The target is a DUF192 domain-containing protein from Pseudomonadota.

Target sequence: MTIVSASFTKRAAICVALFAFAGASLPALREAGLLEFVTPAYAKMRRDKLTIEPAAGGQGHAFDIEVASSEQEKRLGLMYRTSIGESEGMLFPYGVEREISMWMHNTYISLDMVFIRANGTIARIEERAEPLSDRVISSRVAVAAVLELQAGTAARLGIKAGDKVIYPLFKGAKR

Starting minibinder: PPYEPPIVVESEEDIERLSDIELVEALHDRALENGVSEEDLAILAELALNYFGGATPEEKARIVEAARRRLREWLAAQ

Predicted starting complex, target first:
Amino acid sequence: MTIVSASFTKRAAICVALFAFAGASLPALREAGLLEFVTPAYAKMRRDKLTIEPAAGGQGHAFDIEVASSEQEKRLGLMYRTSIGESEGMLFPYGVEREISMWMHNTYISLDMVFIRANGTIARIEERAEPLSDRVISSRVAVAAVLELQAGTAARLGIKAGDKVIYPLFKGAKR
Amino acid sequence: PPYEPPIVVESEEDIERLSDIELVEALHDRALENGVSEEDLAILAELALNYFGGATPEEKARIVEAARRRLREWLAAQ
Repeated sequence: MTIVSASFTKRAAICVALFAFAGASLPALREAGLLEFVTPAYAKMRRDKLTIEPAAGGQGHAFDIEVASSEQEKRLGLMYRTSIGESEGMLFPYGVEREISMWMHNTYISLDMVFIRANGTIARIEERAEPLSDRVISSRVAVAAVLELQAGTAARLGIKAGDKVIYPLFKGAKR
Repeated sequence: PPYEPPIVVESEEDIERLSDIELVEALHDRALENGVSEEDLAILAELALNYFGGATPEEKARIVEAARRRLREWLAAQ
């Protein structure tokens, strides 16, 4: 277990400065007593593993994902992240199939958005969604989840509509 | 993330209603309007969310109140 360091306290104070909306410098925040907050832990969503298998057969692709289960977790998504690893992702699960709209609001990293039916079949992929764009990106059909990946992952690995996402949420995710 | 209607802050009641995540979003959007760079804001917002995840309820209450006070100041300046 890692003891949280003084660097977390400094990061917290910088965040309070951001929320204070000011152009205040770090020294000014120190003098205002905003650096007194206790050291935080990482605010991470539940992590899990997920595999995408080509419909044509062949090598599956494994990902380490965060699962955005609550409405607040979904609202946050990958907003403000400065990077995401090429084998990482975020799953946005829904209970039933519905048309789902996504956007890149406050999202600084480009992403591939993978729209997944309840049976695990990829319905469509929006590749390289534009950072910070408020354009609405629709699944265009009813889907049960969205998986967001580092931009370019689908192209690099040959992932496309029709492929299968293997994860417990998806019933009958077989060819 | 999933599309949600934009956060609108027109009154103190609106500010009091915002969740922690929505407060981060509202402050971020206002800081951008005031010329804080996108790169700085991305780093700071990520650090803030990491802090919220580890903060005690008392610590979170202090941050929330500071954030609400700043939004009130912004609202009053309009």

All structures and binding outcomes here are a model's predictions, not measurements.

Trial 1 makes two changes to the binder, V36A in a loop and L44N in helix 3, and comes out ahead in the prediction. Position 36 has no consistent target contact with either side chain. Leu44 rests against target Leu18, whereas the polar Asn44 only grazes target Phe19, and the binder shifts, giving up other contacts with target Phe19 and Ala20. These losses don't explain the gain. The variant becomes the template, the best design so far, on which new changes are made and against which they are judged.

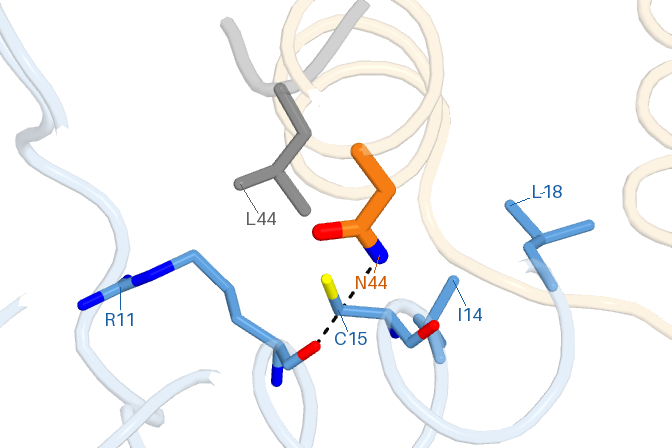
L44N, with the old side chain in gray, the new one in orange, and target Arg11, Ile14, Cys15 and Leu18 in blue. In every panel, a dashed line is a polar contact in that particular model; the text follows the consensus of the predictions, so the two can differ.

Trial 2, P1W at the N-terminus with D40W in helix 3, is predicted to be strongly deleterious. In the template, Pro1 lies against target Met79 and Trp103 and shares a backbone hydrogen bond with the latter, while Asp40 has no regular partner. The model cannot place the variant reliably, so it is unclear which bulky tryptophan causes trouble.

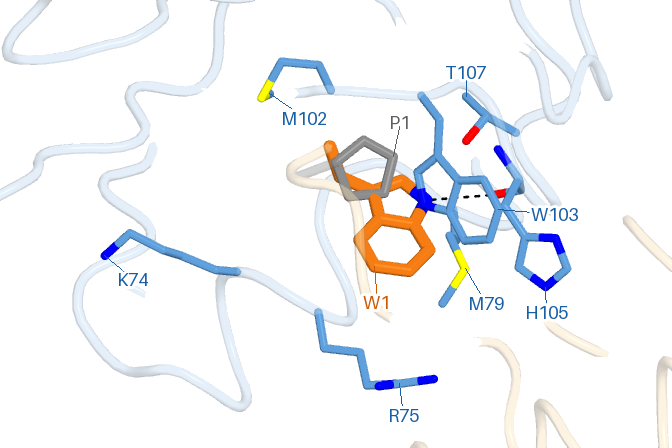
P1W near target Met79, Trp103 and His105.

Trial 3 pairs P1F with L32Y in helix 2 and finishes far behind in the prediction. Phe1 keeps proline's contacts and adds target Arg75, Gly77, Phe92, His105 and Glu148, while position 32 stays peripheral. But the binder moves, and helix 2 loses contacts, including the hydrogen bond from His28 to target Asn106. Fitting the larger ring may come at that helix's expense.

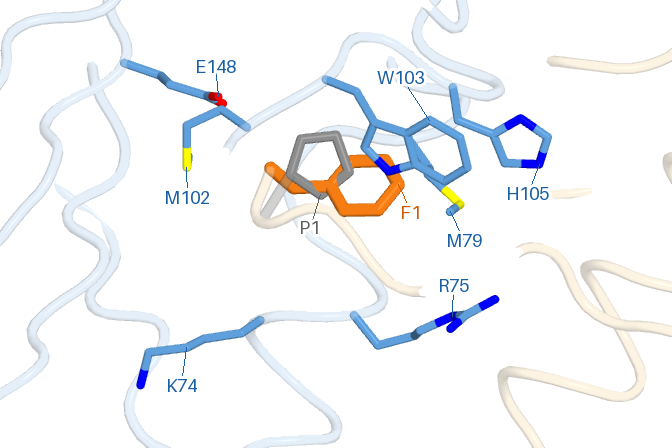
P1F among target Arg75, Met79, Trp103, His105 and Glu148.

Trial 4 combines H28L in helix 2 with A67I in helix 4, and the variant is much less likely to bind, by the model. His28 sits against target Tyr80, Asn106 and Tyr108, hydrogen bonding to the last two, while Ala67 has no lasting contact. The variant gives no dependable binding geometry to compare.

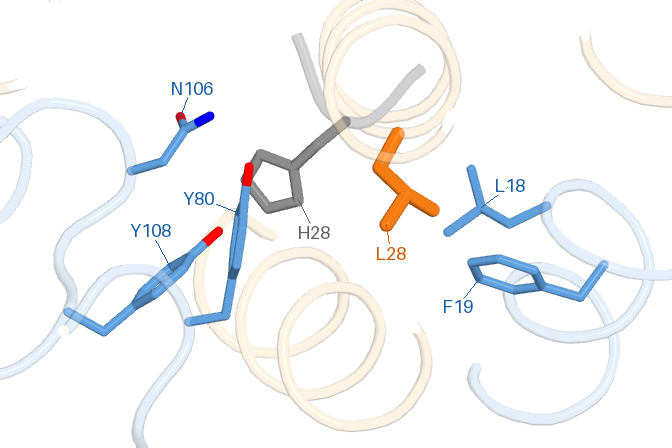
H28L overlaid on the earlier design's pose, beside target Tyr80, Asn106 and Tyr108.

Trial 5 makes H28L alone, which is also predicted to be highly deleterious. The binder's placement is again uncertain, so this change is enough to do the damage without A67I. Leucine offers similar bulk but lacks the ring and its hydrogen bonding nitrogens, which suggests that this site needs more than a hydrophobic filler.

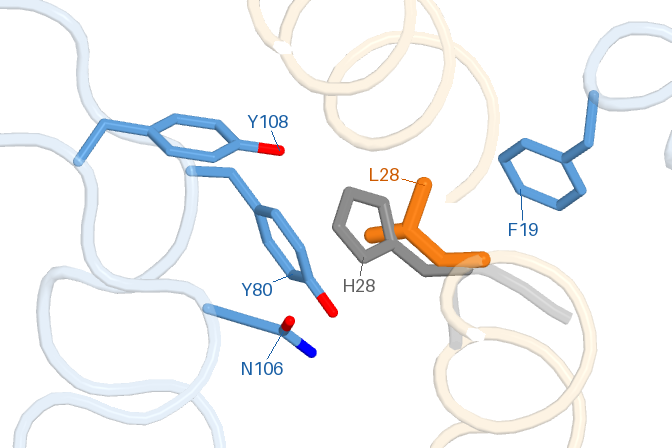
H28L with target Phe19, Tyr80, Asn106 and Tyr108.

In trial 6, A45R in helix 3 is predicted to be beneficial. Alanine reaches only target Tyr80, while arginine spans Tyr80 and Tyr108. Its long chain and flat, charged tip suit aromatic neighbors, which probably explains the gain, even though the pose adjusts and binder His28 loses its bond to target Asn106. Arg45 joins the template.

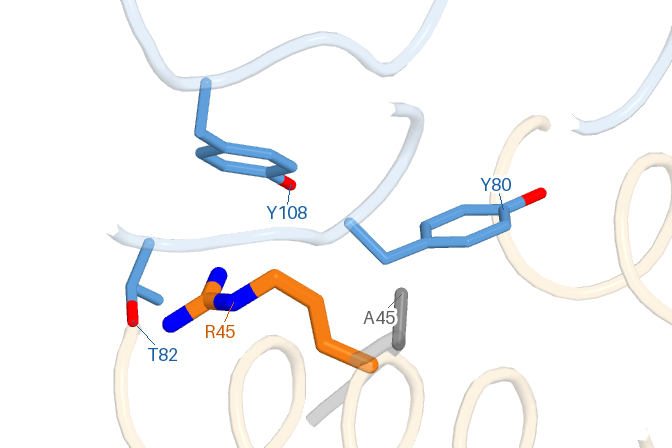
A45R by target Tyr80, Thr82 and Tyr108, with the old binder overlaid on the new pose.

Trial 7 introduces I21V in helix 2 and restores the original leucine with N44L, and the pair comes out ahead in the prediction. The smaller Val21 still meets target Gln72 and Arg75, and position 44 has no stable contact before or after. The benefit may be indirect: binder His28 regains its bond to target Asn106, Arg45 forms one to target Tyr108, and Leu49 reaches target Ala41. Both changes are kept, so the earlier asparagine is evidently dispensable.

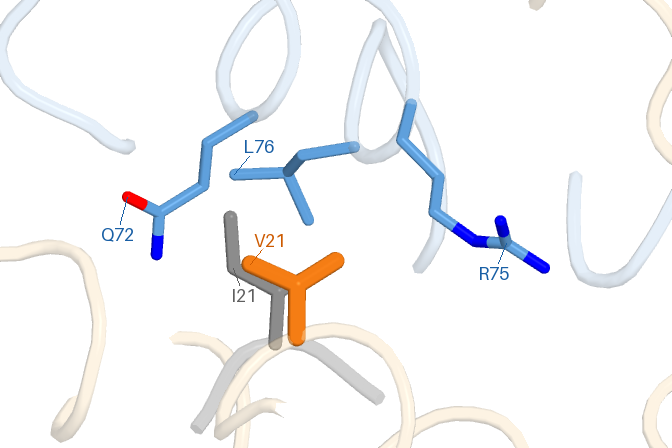
I21V next to target Gln72, Arg75 and Leu76.

Trial 8, D29N in helix 2 plus R70V in helix 4, is predicted to be neutral. Asn29 preserves aspartate's hydrogen bonds to target His105 and Asn106, suggesting that these matter more than the charge. Arg70 only brushes target Ala20 and Gly23, so little is lost when valine makes no contact. The template is unchanged.

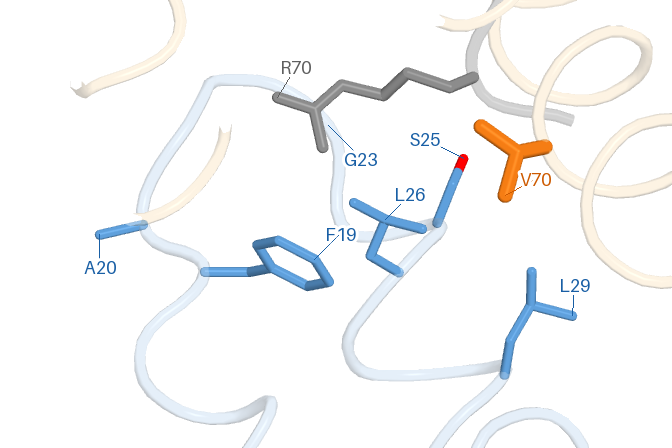
R70V near target Phe19, Ala20 and Gly23.

With R30H in helix 2 and L49Q in helix 3, trial 9 falls well behind in the prediction. Position 30 has at most a glancing contact. Gln49 stays on target Tyr80 and bonds to its backbone, but loses leucine's contact with target Ala41, and neighboring binder Asn50 loses its bond to target Thr39. A hydrophobic side chain may fit better at 49, though His30 could share the blame.

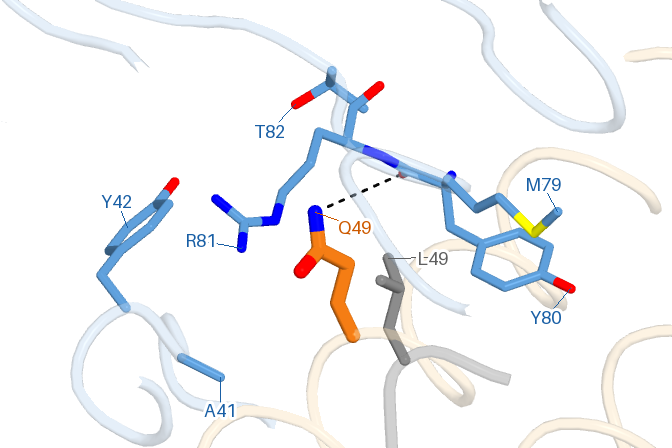
L49Q beside target Ala41, Tyr42 and Tyr80.

Trial 10 puts Y3W in the N-terminal loop and D40Y in helix 3, making the design more likely to bind, by the model. Trp3 keeps tyrosine's backbone bond to target Ser101 and its packing against Ser101, Trp103 and Val136. Where Asp40 only skims the surface, Tyr40 settles onto target Phe21 and Leu29, and binder Ile43 and Leu47 pick up target Leu35 and Leu34, respectively. Better coverage of this hydrophobic stretch is a plausible cause, although neither change is tested alone. Both enter the template.

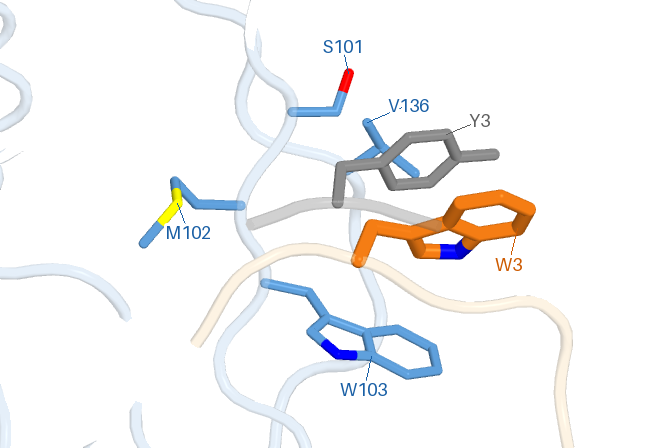
Y3W against target Ser101, Met102, Trp103 and Val136.

Trial 11, L47S in helix 3 and E73T in helix 4, comes out level in the prediction. Serine retains only a trace of leucine's contact with target Leu34, and threonine drops glutamate's faint contact with target Ala20. Helix 2 also loses packing against target Phe21. These interactions appear expendable here, but neither change is adopted.

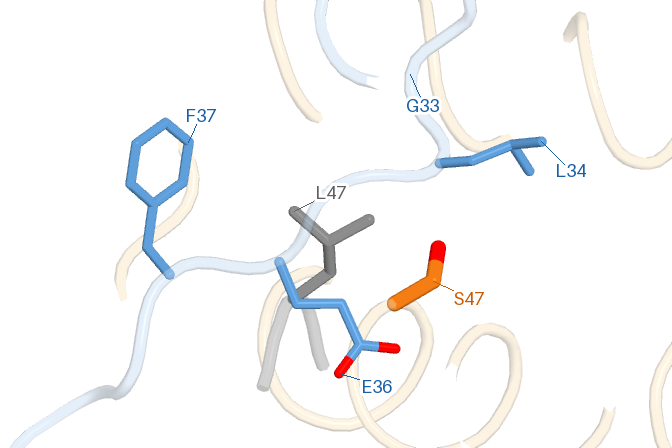
L47S near target Leu34 and Phe37.

In trial 12, E59Y in helix 4 leaves the design about as likely to bind, by the model. Tyrosine keeps glutamate's contact with target Phe37 and adds Leu34, but the binder shifts and sheds contacts with target Phe21 and Leu26. The gains and losses may cancel, and the template keeps Glu59.

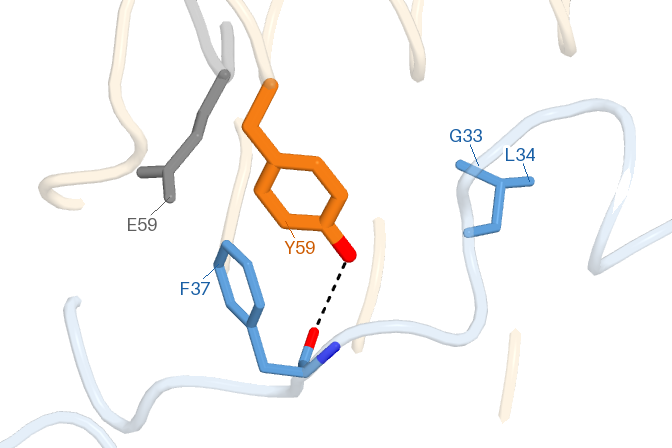
E59Y alongside target Gly33, Leu34 and Phe37.

Trial 13 makes P2R in the N-terminal loop and is predicted to be deleterious. Pro2 nestles against target Lys74, Phe92 and Met102. Arginine keeps Lys74, reaches target Tyr94 and forms a salt bridge with target Glu71, but leaves Phe92 and Met102. The new interactions apparently don't repay the loss of proline's compact hydrophobic fit, or perhaps its rigidity.

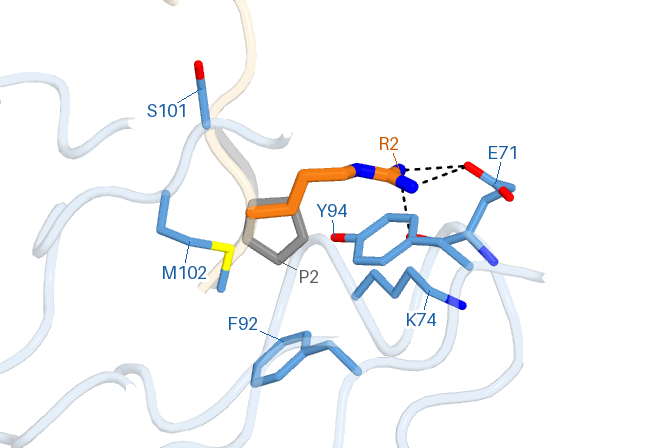
P2R among target Glu71, Lys74, Phe92, Tyr94 and Met102.

Trial 14 combines P2Y with D29L and lands far behind in the prediction. Tyr2 also abandons target Phe92 and Met102, instead touching Tyr94 and Ile100 and hydrogen bonding to Arg98. Leu29 rests on target His105 but cannot make aspartate's bonds to it or to Asn106, and binder Glu25 loses its own His105 bond. Given that asparagine is tolerated at 29, losing this polar network probably adds to the cost of replacing proline.

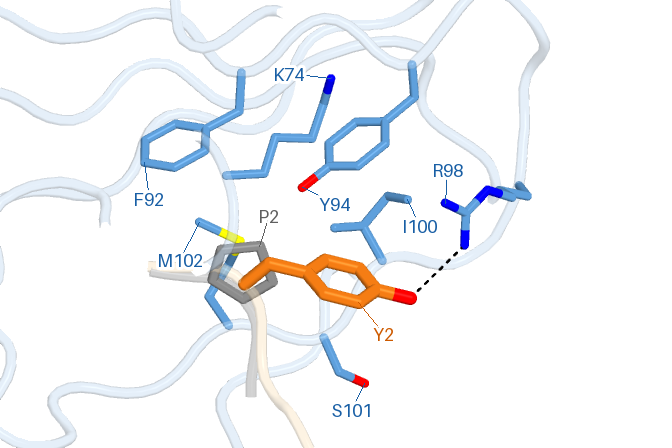
P2Y with target Lys74, Phe92, Tyr94, Arg98 and Ile100.

Trial 15, E4D in the N-terminal loop with Y40T, is less likely to bind, by the model. Asp4 keeps the salt bridge to target Arg75 and no longer sits close to the like-charged target Glu71, which looks harmless. Thr40 loses tyrosine's hold on target Phe21 and Leu29, and other binder contacts with target Leu34 and Phe37 disappear. The missing ring is the likelier cause.

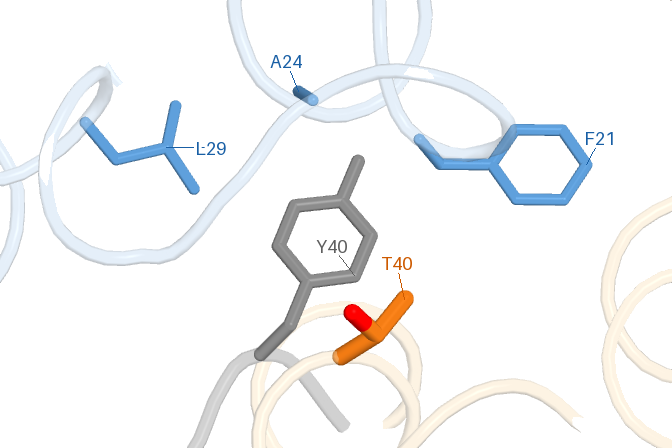
Y40T near target Phe21, Ala24 and Leu29.

Trial 16 makes P1W and E4W, a pair predicted to be strongly deleterious. Trp1 gathers much the same extra contacts as Phe1 does. Trp4 lies against target Glu71 and Arg75 but forfeits the salt bridge, and helix 3 loses contacts with target Leu29 and Leu35. Either change could be responsible, but all three variants with an aromatic first residue fare badly.

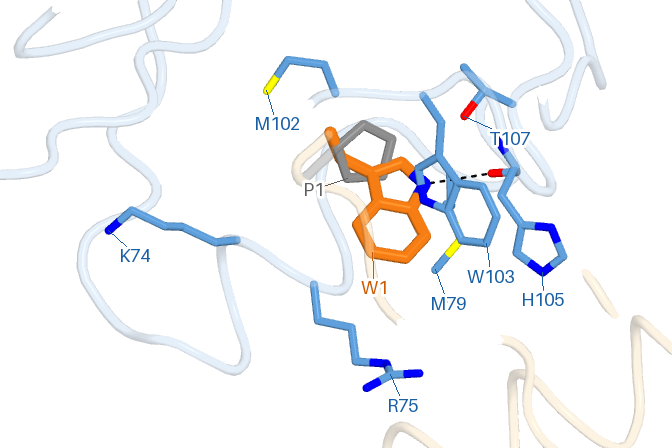
P1W among target Arg75, Met79, Trp103 and His105.

The best design overall is the template from trial 10. It carries Y3W, I21V, V36A, D40Y and A45R, has a confidently modelled interface, and comes out far ahead of the start in the prediction.

Final sequence: PPWEPPIVVESEEDIERLSDVELVEALHDRALENGASEEYLAILRELALNYFGGATPEEKARIVEAARRRLREWLAAQ

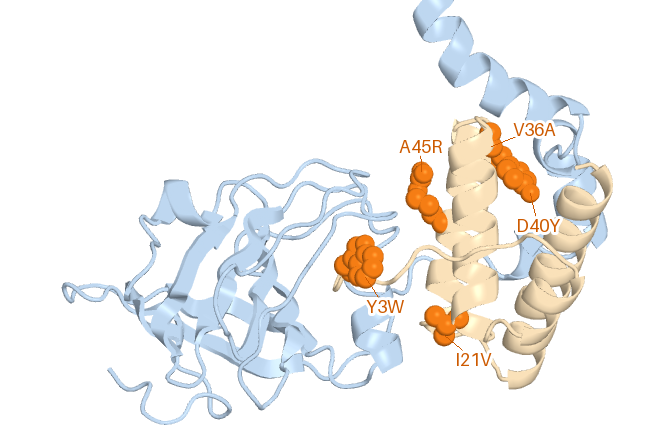
The whole final complex, with the target in pale blue, the binder in pale orange and side chains that differ from the start as orange spheres.

The predictions favor a binder with a polar center on helix 2. The clearest requirement is His28, which hydrogen bonds to target Asn106 and Tyr108. Beside it, position 29 appears to want Asp or Asn for target His105 and Asn106, while acidic side chains at 4, 22 and 25 pair with target Arg75. On helix 3, they favor Arg45 across target Tyr80 and Tyr108 and, on the weaker evidence of paired changes, a hydrophobic Leu49 and a Tyr40 covering target Phe21 and Leu29. At the N-terminus they favor two compact prolines followed by an aromatic residue, with backbone bonds to target Trp103 and Ser101.

By the same predictions, avoid leucine at binder position 28 and large replacements for Pro2, and probably also aromatics at 1, leucine at 29, a small side chain at 40 and glutamine at 49. Positions 47, 59, 70 and 73 look more forgiving. Extra contacts at one residue are a poor guide when they displace interactions elsewhere.